Engineer: The target is the bacterial bicarbonate transport ATP-binding protein CmpD: MRMPNEQMIAVAAGTSDALVEVDRVSIQFPGSRGRGTVVAVEDVCVSIRRGEKFVLLGPSGCGKSTLLTAIGGFIPVSSGEIRVDGKAVTRPSMNRVLVFQDFAQLLPWRTVVNNVEWAIAKRWPKMGAKERAERACHYIERVGLGVQAQQYPNTLSGGQKQRCAIARAFAIQPEILLMDEPFGALDAINREKMQHELNRLWDAEDKRVTIAFVTHDVNEAVHLGHRVMVMSRGPGRLRALVDNPNVGSPPHDASALKLVDELRELLKDTP

The starting binder is a nanobody: DVQLVESGGGLVQPGGSLRLSCAASESILYPGVMAWYRQGPGEQRELVAVIINGVLIDYADSVKGRFTISRDNAKNMVYLLMSNLRPEDTAVYYCNRNGRGPWGQGTQVTVSS

The predicted pose of the binder on its target:
Amino acid sequence: MRMPNEQMIAVAAGTSDALVEVDRVSIQFPGSRGRGTVVAVEDVCVSIRRGEKFVLLGPSGCGKSTLLTAIGGFIPVSSGEIRVDGKAVTRPSMNRVLVFQDFAQLLPWRTVVNNVEWAIAKRWPKMGAKERAERACHYIERVGLGVQAQQYPNTLSGGQKQRCAIARAFAIQPEILLMDEPFGALDAINREKMQHELNRLWDAEDKRVTIAFVTHDVNEAVHLGHRVMVMSRGPGRLRALVDNPNVGSPPHDASALKLVDELRELLKDTP
Amino acid sequence: DVQLVESGGGLVQPGGSLRLSCAASESILYPGVMAWYRQGPGEQRELVAVIINGVLIDYADSVKGRFTISRDNAKNMVYLLMSNLRPEDTAVYYCNRNGRGPWGQGTQVTVSS
């Protein structure tokens, strides 16, 4: 006697750990002066696992920011579907938070701690004021801004502004953080510090937040990403999806350096 | 570079309303932060309204309760609905990605009796 329900129970195993599902997605825009369409992203299939740091790597203009933006619900897809936690993405949400390169994303009329507390209040309007303040202070301390908590953004360095933006984003517990070259305006020393501190902040969370991270920097991809999606240039397509077991490995680790070389070869796209 | 184009300004009596529009010269507005600024005669440009991540909205105290920022993703537009206008709201209004250039021409709002 066959048990008909066993067949249905076994079917969905491949999707149980995916948070984001990009299902045959293309994204197109009108061309200049009525000239056809520009295809930014074409027929991309990929998934992002819960709690994963996932990197989109590719040359400038390859559609990586466009795809990230669509995952956030800021632009529509032209065909296919993006799902987050099993639900189609059609609009922005506090569950999908974008952090980007621009240092001026903070509210200039609010202090460092008030920028974070304000976002918490929007996320949980019924949270008590004491609990909200404690949560804001917690994330401000985690990014090393305790001394600056009562200062305003105009007194902060670029790196300090970015730390505040990251603290604000983490404090509201999004399902996914979307980071569009968030360290691109920092000098090399501060960029390395921010990468290290992002890894530390992510690792310290009780429930590790899922991160999708756009970069053109191969070393950044290897330092941060548990998996690296290499995109070809226009139109953006999936060229490779590479596992990186080396996140958190010591500097100059041989297998990390080998992965850097592999990713550089994949970025060569001359036919 | 994306060029932002402001429109919808004009002359209005105190207590009146206007809706300003912001369109990109390309089909994509920046998704992270969009903001409205204003600059009165002889004054520096000041931030008056912001929408962060398309959902997190805040205002300067001087306009809170009277101005509403919104975004229409399908039309790739950002709006500023201004109600109960006062003479001190007279300025050129600009939309921008959080204070970064280049700036558009802006749209003049004049509130006078």

Where does it sit?

Analyst: CDR1 lies near target Phe74 and Leu98, CDR2 spans target Pro92 to Leu98 and the Trp118 helix, and CDR3 meets the target loop around Ala104. Numbering runs sequentially along each chain, without an antibody scheme. Every structure and binding outcome here is computed, and none is measured.

Engineer: True or false: changing leucine 56 to phenylalanine and arginine 100 to tyrosine strengthens binding.

Analyst: False; predicted binding is essentially unchanged, so we keep the start as the working design. Phe56 retains leucine's contacts with target Met94, Trp118 and Lys122 and adds Ile172, while position 100 trades target Asp102 for Ala104. The extra reach brings no net gain.

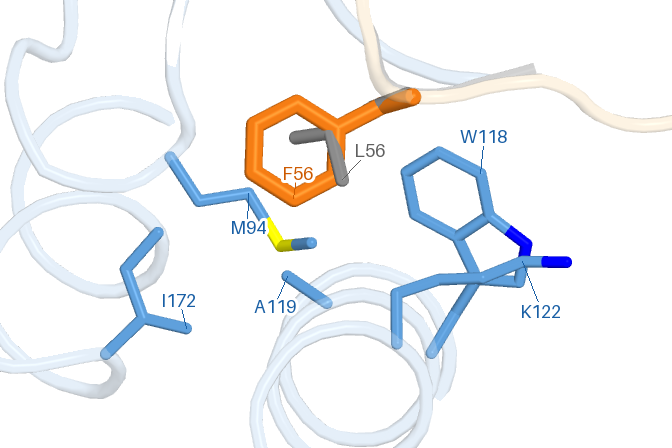
Leucine 56 to phenylalanine near target Met94, Trp118, Lys122 and Ile172, with the old side chain gray, the new orange and the target blue. Dashes in these pictures mark polar contacts in a single prediction; the discussion ignores those that don't recur across predictions.

Engineer: Is it correct that proline 31 to lysine, with tyrosine 59 to phenylalanine, outperforms the working design?

Analyst: Incorrect; predicted performance is on par, and neither is kept. Lys31 gives up packing against target Thr69, Phe74 and Leu98 for a salt bridge to Asp180, possibly an even trade. Either ring at 59 only grazes target Trp109.

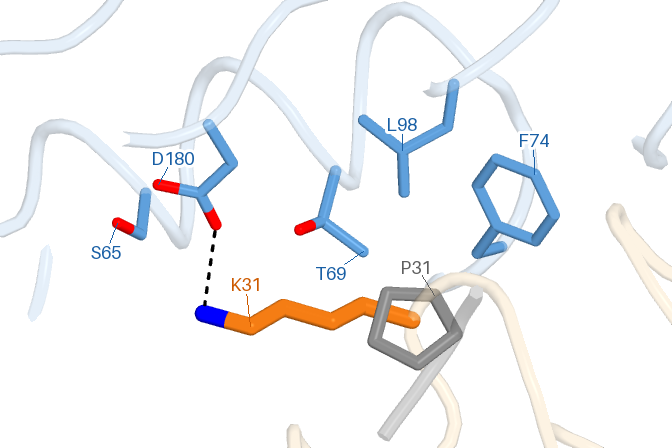
Proline 31 to lysine, with target Thr69, Phe74, Leu98 and Asp180.

Engineer: True or false: valine 33 to proline plus asparagine 98 to tyrosine would boost affinity.

Analyst: True, predicted affinity goes up, and both carry forward. Position 33 moves from target Gln105 to Phe100. Asn98 reaches only target Ala104, whereas Tyr98 lies along Ala104, Gln105 and Leu106 and hydrogen-bonds to the Leu106 backbone. A ring with a polar tip plausibly suits that loop, though the changes share the credit.

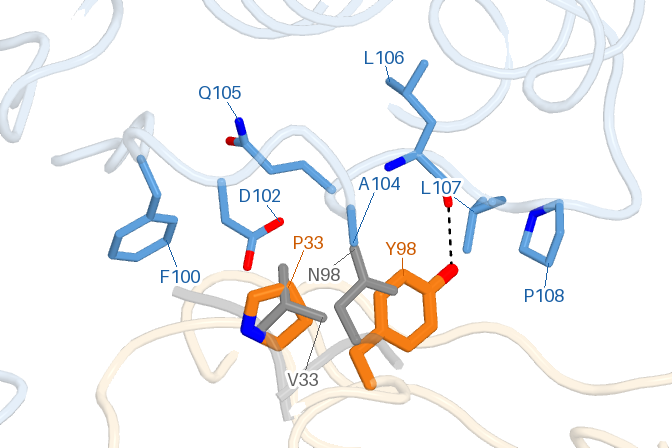
Asparagine 98 to tyrosine and valine 33 to proline, with target Phe100, Ala104, Gln105 and Leu106.

Engineer: How would you describe the impact of glycine 32 to tyrosine with asparagine 53 to glutamine?

Analyst: Negative, the prediction says, so both are dropped. Tyr32 gains target Phe100, but binder Pro33 loses it. Gln53 keeps the hydrogen bond to target Leu98's backbone while losing Phe74 and Val97. Either change could be responsible.

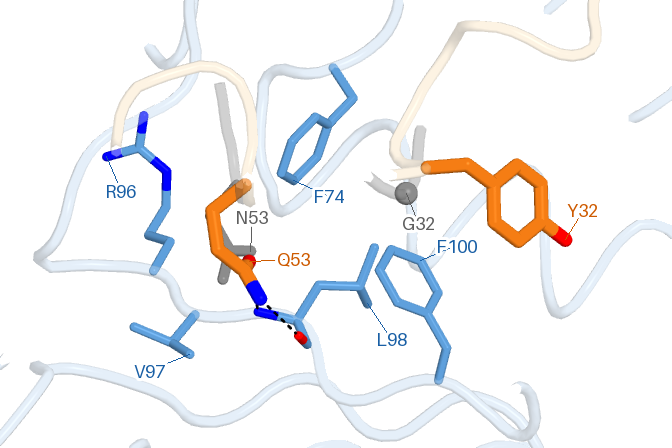
Asparagine 53 to glutamine and glycine 32 to tyrosine, with target Phe74, Val97, Leu98 and Phe100.

Engineer: True or false: methionine 34 to aspartate strengthens binding.

Analyst: True, predicted binding improves, and this mutant becomes the working design. Met34 has no lasting target contact, while Asp34 hydrogen-bonds to target Gln105. CDR1 also rearranges: binder Tyr30 settles against target Thr69, Leu98 and Phe100, as Pro31 and Pro33 shed contacts. The gain could come from the bond or the reshaped loop.

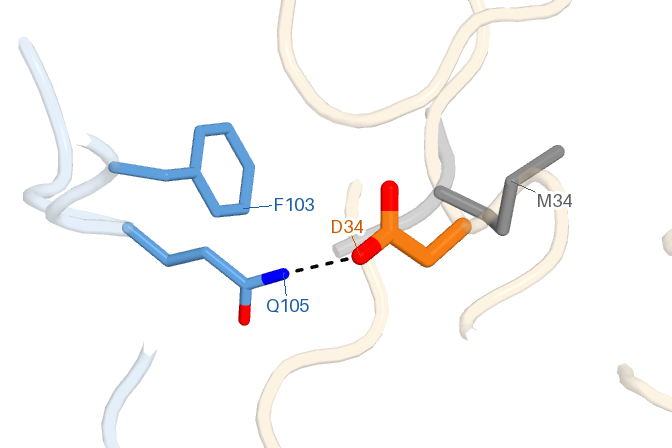
Methionine 34 to aspartate, with target Phe103 and Gln105.

Engineer: Does isoleucine 52 to leucine, with leucine 56 to arginine, outperform the working design?

Analyst: No; it is predicted to underperform badly, with no reliable docking, and is discarded. Ile52 and Leu56 both rest on target Trp118, with Arg168 and Lys122 their respective neighbors. Arginine may be repelled there, and leucine's different branching may fit poorly, but neither effect is isolated.

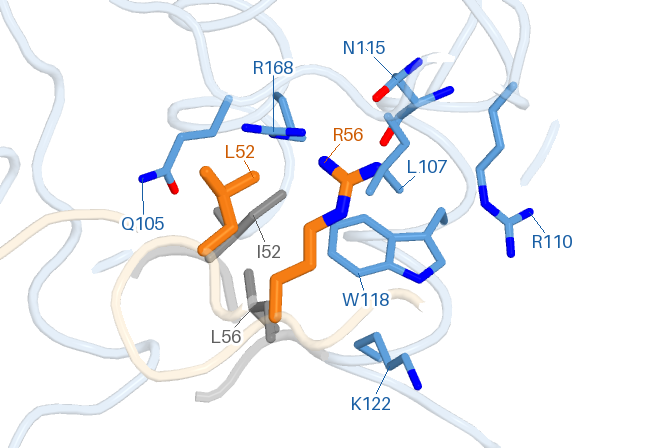
Leucine 56 to arginine and isoleucine 52 to leucine, overlaid on the earlier pose near target Leu107, Trp118, Lys122 and Arg168.

Engineer: True or false: valine 55 to isoleucine plus tyrosine 98 to asparagine would boost affinity.

Analyst: False; predicted affinity goes down, and the working design stands. Ile55 covers target Pro92, Ser93 and Met94 just as valine does. Asn98 meets only target Asp102, surrendering Phe103, Gln105 and the Leu106 bond, while binder Tyr30 loses its packing. The missing ring at 98 seems the likelier cause.

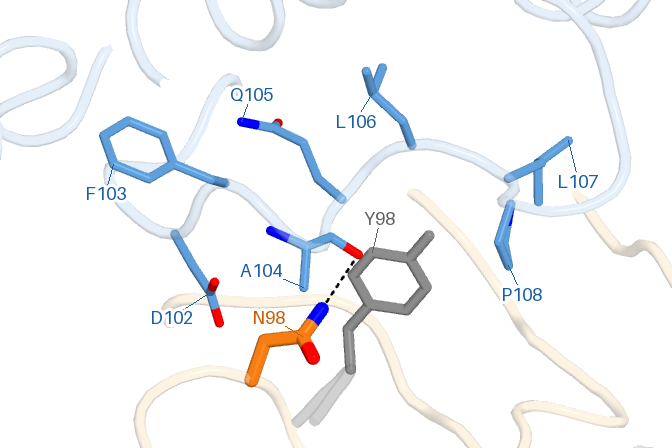
Tyrosine 98 to asparagine, with the target loop from Asp102 to Pro108.

Engineer: What is the impact of asparagine 53 to glutamine together with tyrosine 98 to asparagine?

Analyst: Strongly negative in the prediction, so neither stays. In the working design, Asn53 hydrogen-bonds to the target backbone at Ser93, Arg96 and Leu98. Of those bonds, the longer glutamine keeps only Leu98. Asn98 scarcely reaches target Asp102, so two anchors appear to loosen together.

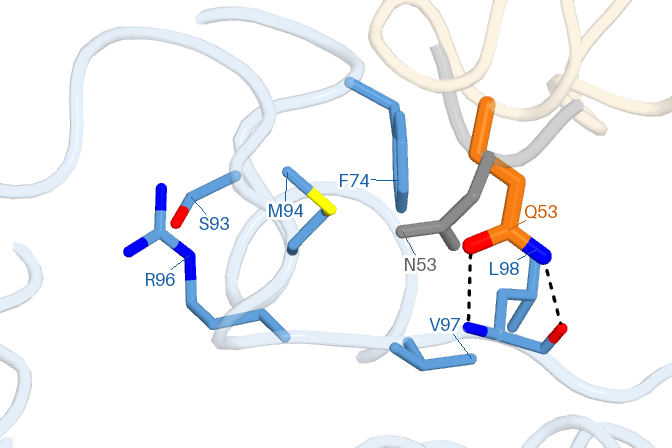
Asparagine 53 to glutamine, with target Phe74, Ser93, Arg96 and Leu98.

Engineer: True or false: proline 31 to methionine plus glycine 54 to aspartate strengthens binding.

Analyst: False; predicted binding gets much weaker, and both are set aside. Met31 largely loses proline's contact with target Phe100. Asp54 presses against target Phe74 and Pro92, which glycine only skims. A carboxylate against those nonpolar rings probably costs more than the packing returns.

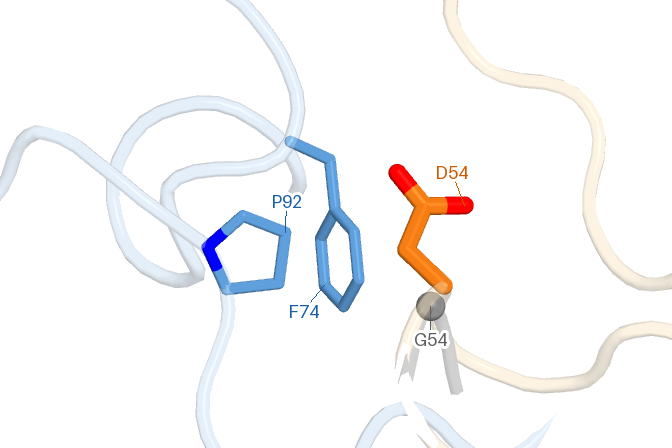
Glycine 54 to aspartate, with target Phe74 and Pro92.

Engineer: Is it correct that asparagine 53 to histidine, with tyrosine 98 to asparagine, outperforms the working design?

Analyst: Incorrect; it is predicted to underperform, so we leave it. His53 holds target Val97 and the Leu98 bond but misses the Ser93 and Arg96 bonds, perhaps because a ring cannot mimic the small amide. Asn98 again falls back to target Asp102.

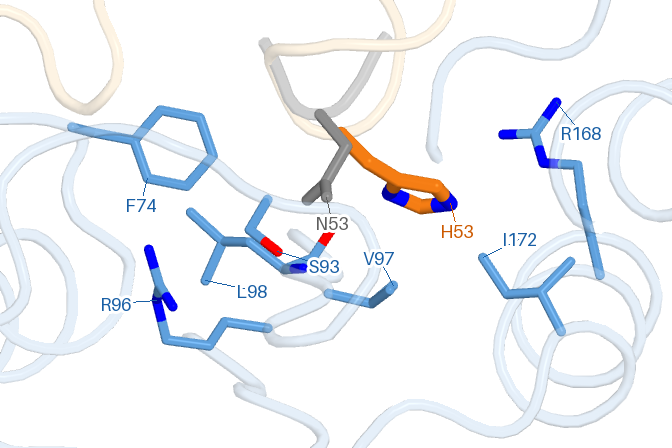
Asparagine 53 to histidine, with target Ser93, Arg96, Val97 and Leu98.

Engineer: True or false: tyrosine 59 to proline plus arginine 100 to tyrosine would boost affinity.

Analyst: False; predicted affinity drops sharply, no dependable pose emerges, and neither carries forward. Tyrosine cannot replace Arg100's salt bridge to target Asp102, although an earlier mutant tolerates Tyr100. Tyr59 hardly meets target Trp109, so proline may instead distort the binder's own strand.

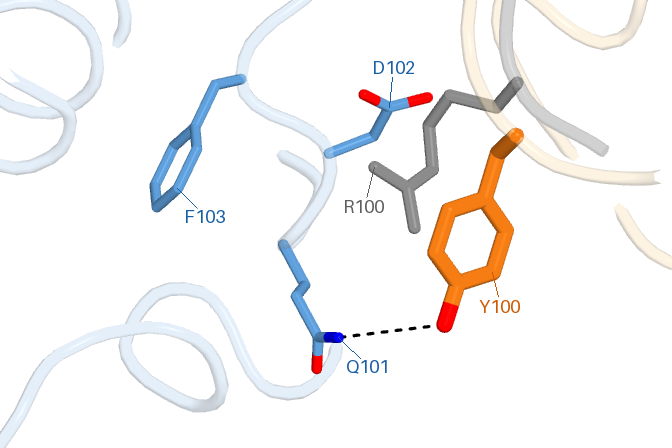
Arginine 100 to tyrosine, with target Gln101, Asp102 and Phe103.

Engineer: How would you describe leucine 29 to isoleucine with asparagine 53 to glutamine?

Analyst: Negative for predicted binding; the working design is unchanged. Position 29 loses only a glancing contact with target Thr66, while Gln53 forfeits the bonds to target Ser93 and Arg96. With binder Tyr98 intact here, asparagine's shorter reach looks important in its own right.

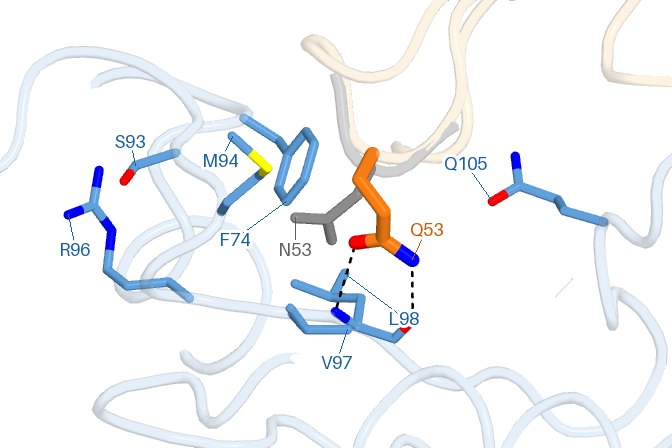
Asparagine 53 to glutamine, with target Ser93, Arg96, Val97 and Leu98.

Engineer: True or false: tyrosine 30 to histidine plus glycine 32 to tyrosine strengthens binding.

Analyst: True, predicted binding improves, and both join the working design. His30 leaves target Thr69, Leu98 and Phe100 and just brushes Phe74 and Ile75. Tyr32 takes over Phe100, binder Pro31 regains target Thr69 and Phe74, and binder Ile28 reaches target Pro30. This repacking seems to outweigh losses that include binder Asp34's bond to target Gln105. It also suggests Gln53 is the trouble in the earlier Tyr32 mutant, though the background differs.

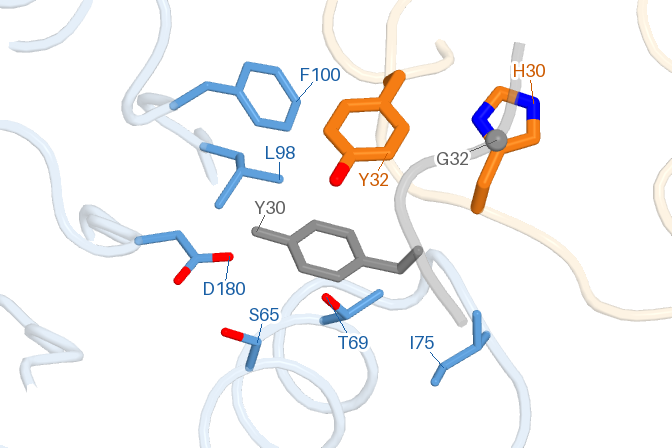
Tyrosine 30 to histidine and glycine 32 to tyrosine, with target Thr69, Ile75, Leu98 and Phe100.

Engineer: Does glycine 54 to arginine, with tyrosine 59 to glycine, outperform the working design?

Analyst: No; it is predicted to fall far short and is not kept. Arg54 adds packing on target Phe74 and Pro92 and a bond to the Phe74 backbone, while position 59 stays marginal. The contacts don't explain so large a drop. The binder's fold may need glycine's flexibility at 54 or a ring at 59.

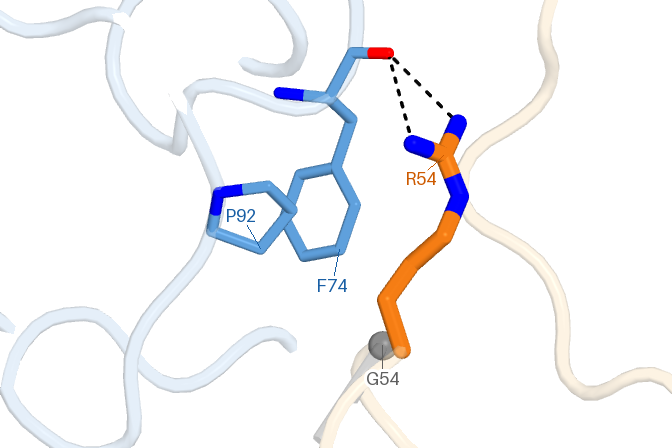
Glycine 54 to arginine, with target Phe74 and Pro92.

Engineer: True or false: tyrosine 32 to threonine plus tyrosine 98 to valine would boost affinity.

Analyst: False; predicted affinity goes down, so neither is adopted. Thr32 meets target Phe74 instead of Phe100. Val98 keeps target Gln105 but loses Ala104 and the Leu106 bond. The whole binder shifts, suggesting these smaller side chains cannot hold it in place.

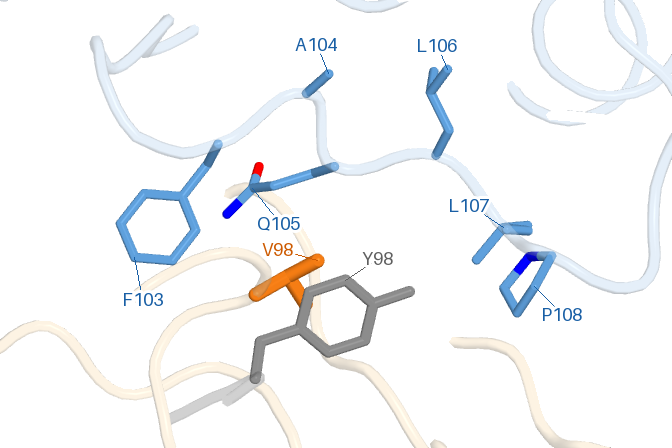
Tyrosine 98 to valine, with target Ala104, Gln105 and Leu106.

Engineer: Which design is best overall?

Analyst: The one carrying His30, Tyr32, Pro33, Asp34 and Tyr98, predicted to bind far better than the start, with a confidently modelled interface: DVQLVESGGGLVQPGGSLRLSCAASESILHPYPDAWYRQGPGEQRELVAVIINGVLIDYADSVKGRFTISRDNAKNMVYLLMSNLRPEDTAVYYCNRYGRGPWGQGTQVTVSS

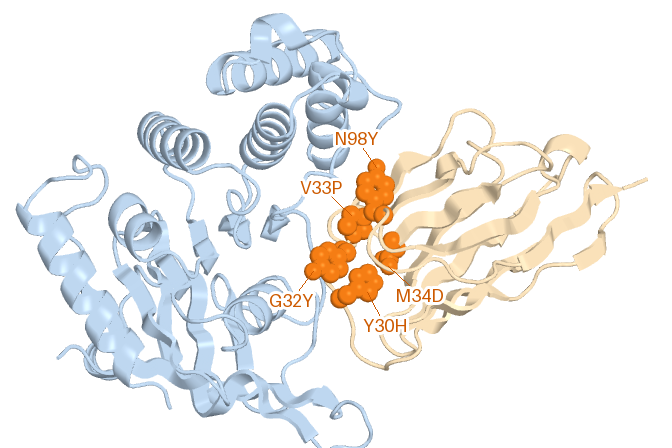
The final complex, with the target pale blue, the binder pale orange and side chains differing from the start as orange spheres.

Engineer: What does this target want from a binder?

Analyst: The predictions favor rings at binder 31 to 33 around target Phe100, a small amide at 53 to bond the target backbone at Ser93, Arg96 and Leu98, and tyrosine at 98 along target Ala104 to Leu106. Aspartate at 34 helps, though its direct bond appears dispensable.

They also favor keeping binder Ile52, Val55 and Leu56 nonpolar against target Leu107, Met94 and Trp118. Binder Asp58, never varied, engages target Trp109 and Arg110, while binder Arg100 pairs with target Asp102.

On evidence from paired changes, they disfavor larger side chains at 53, smaller ones at 98, charges at 54, arginine at 56, and proline or glycine at 59. Added contacts alone do not ensure better predicted binding.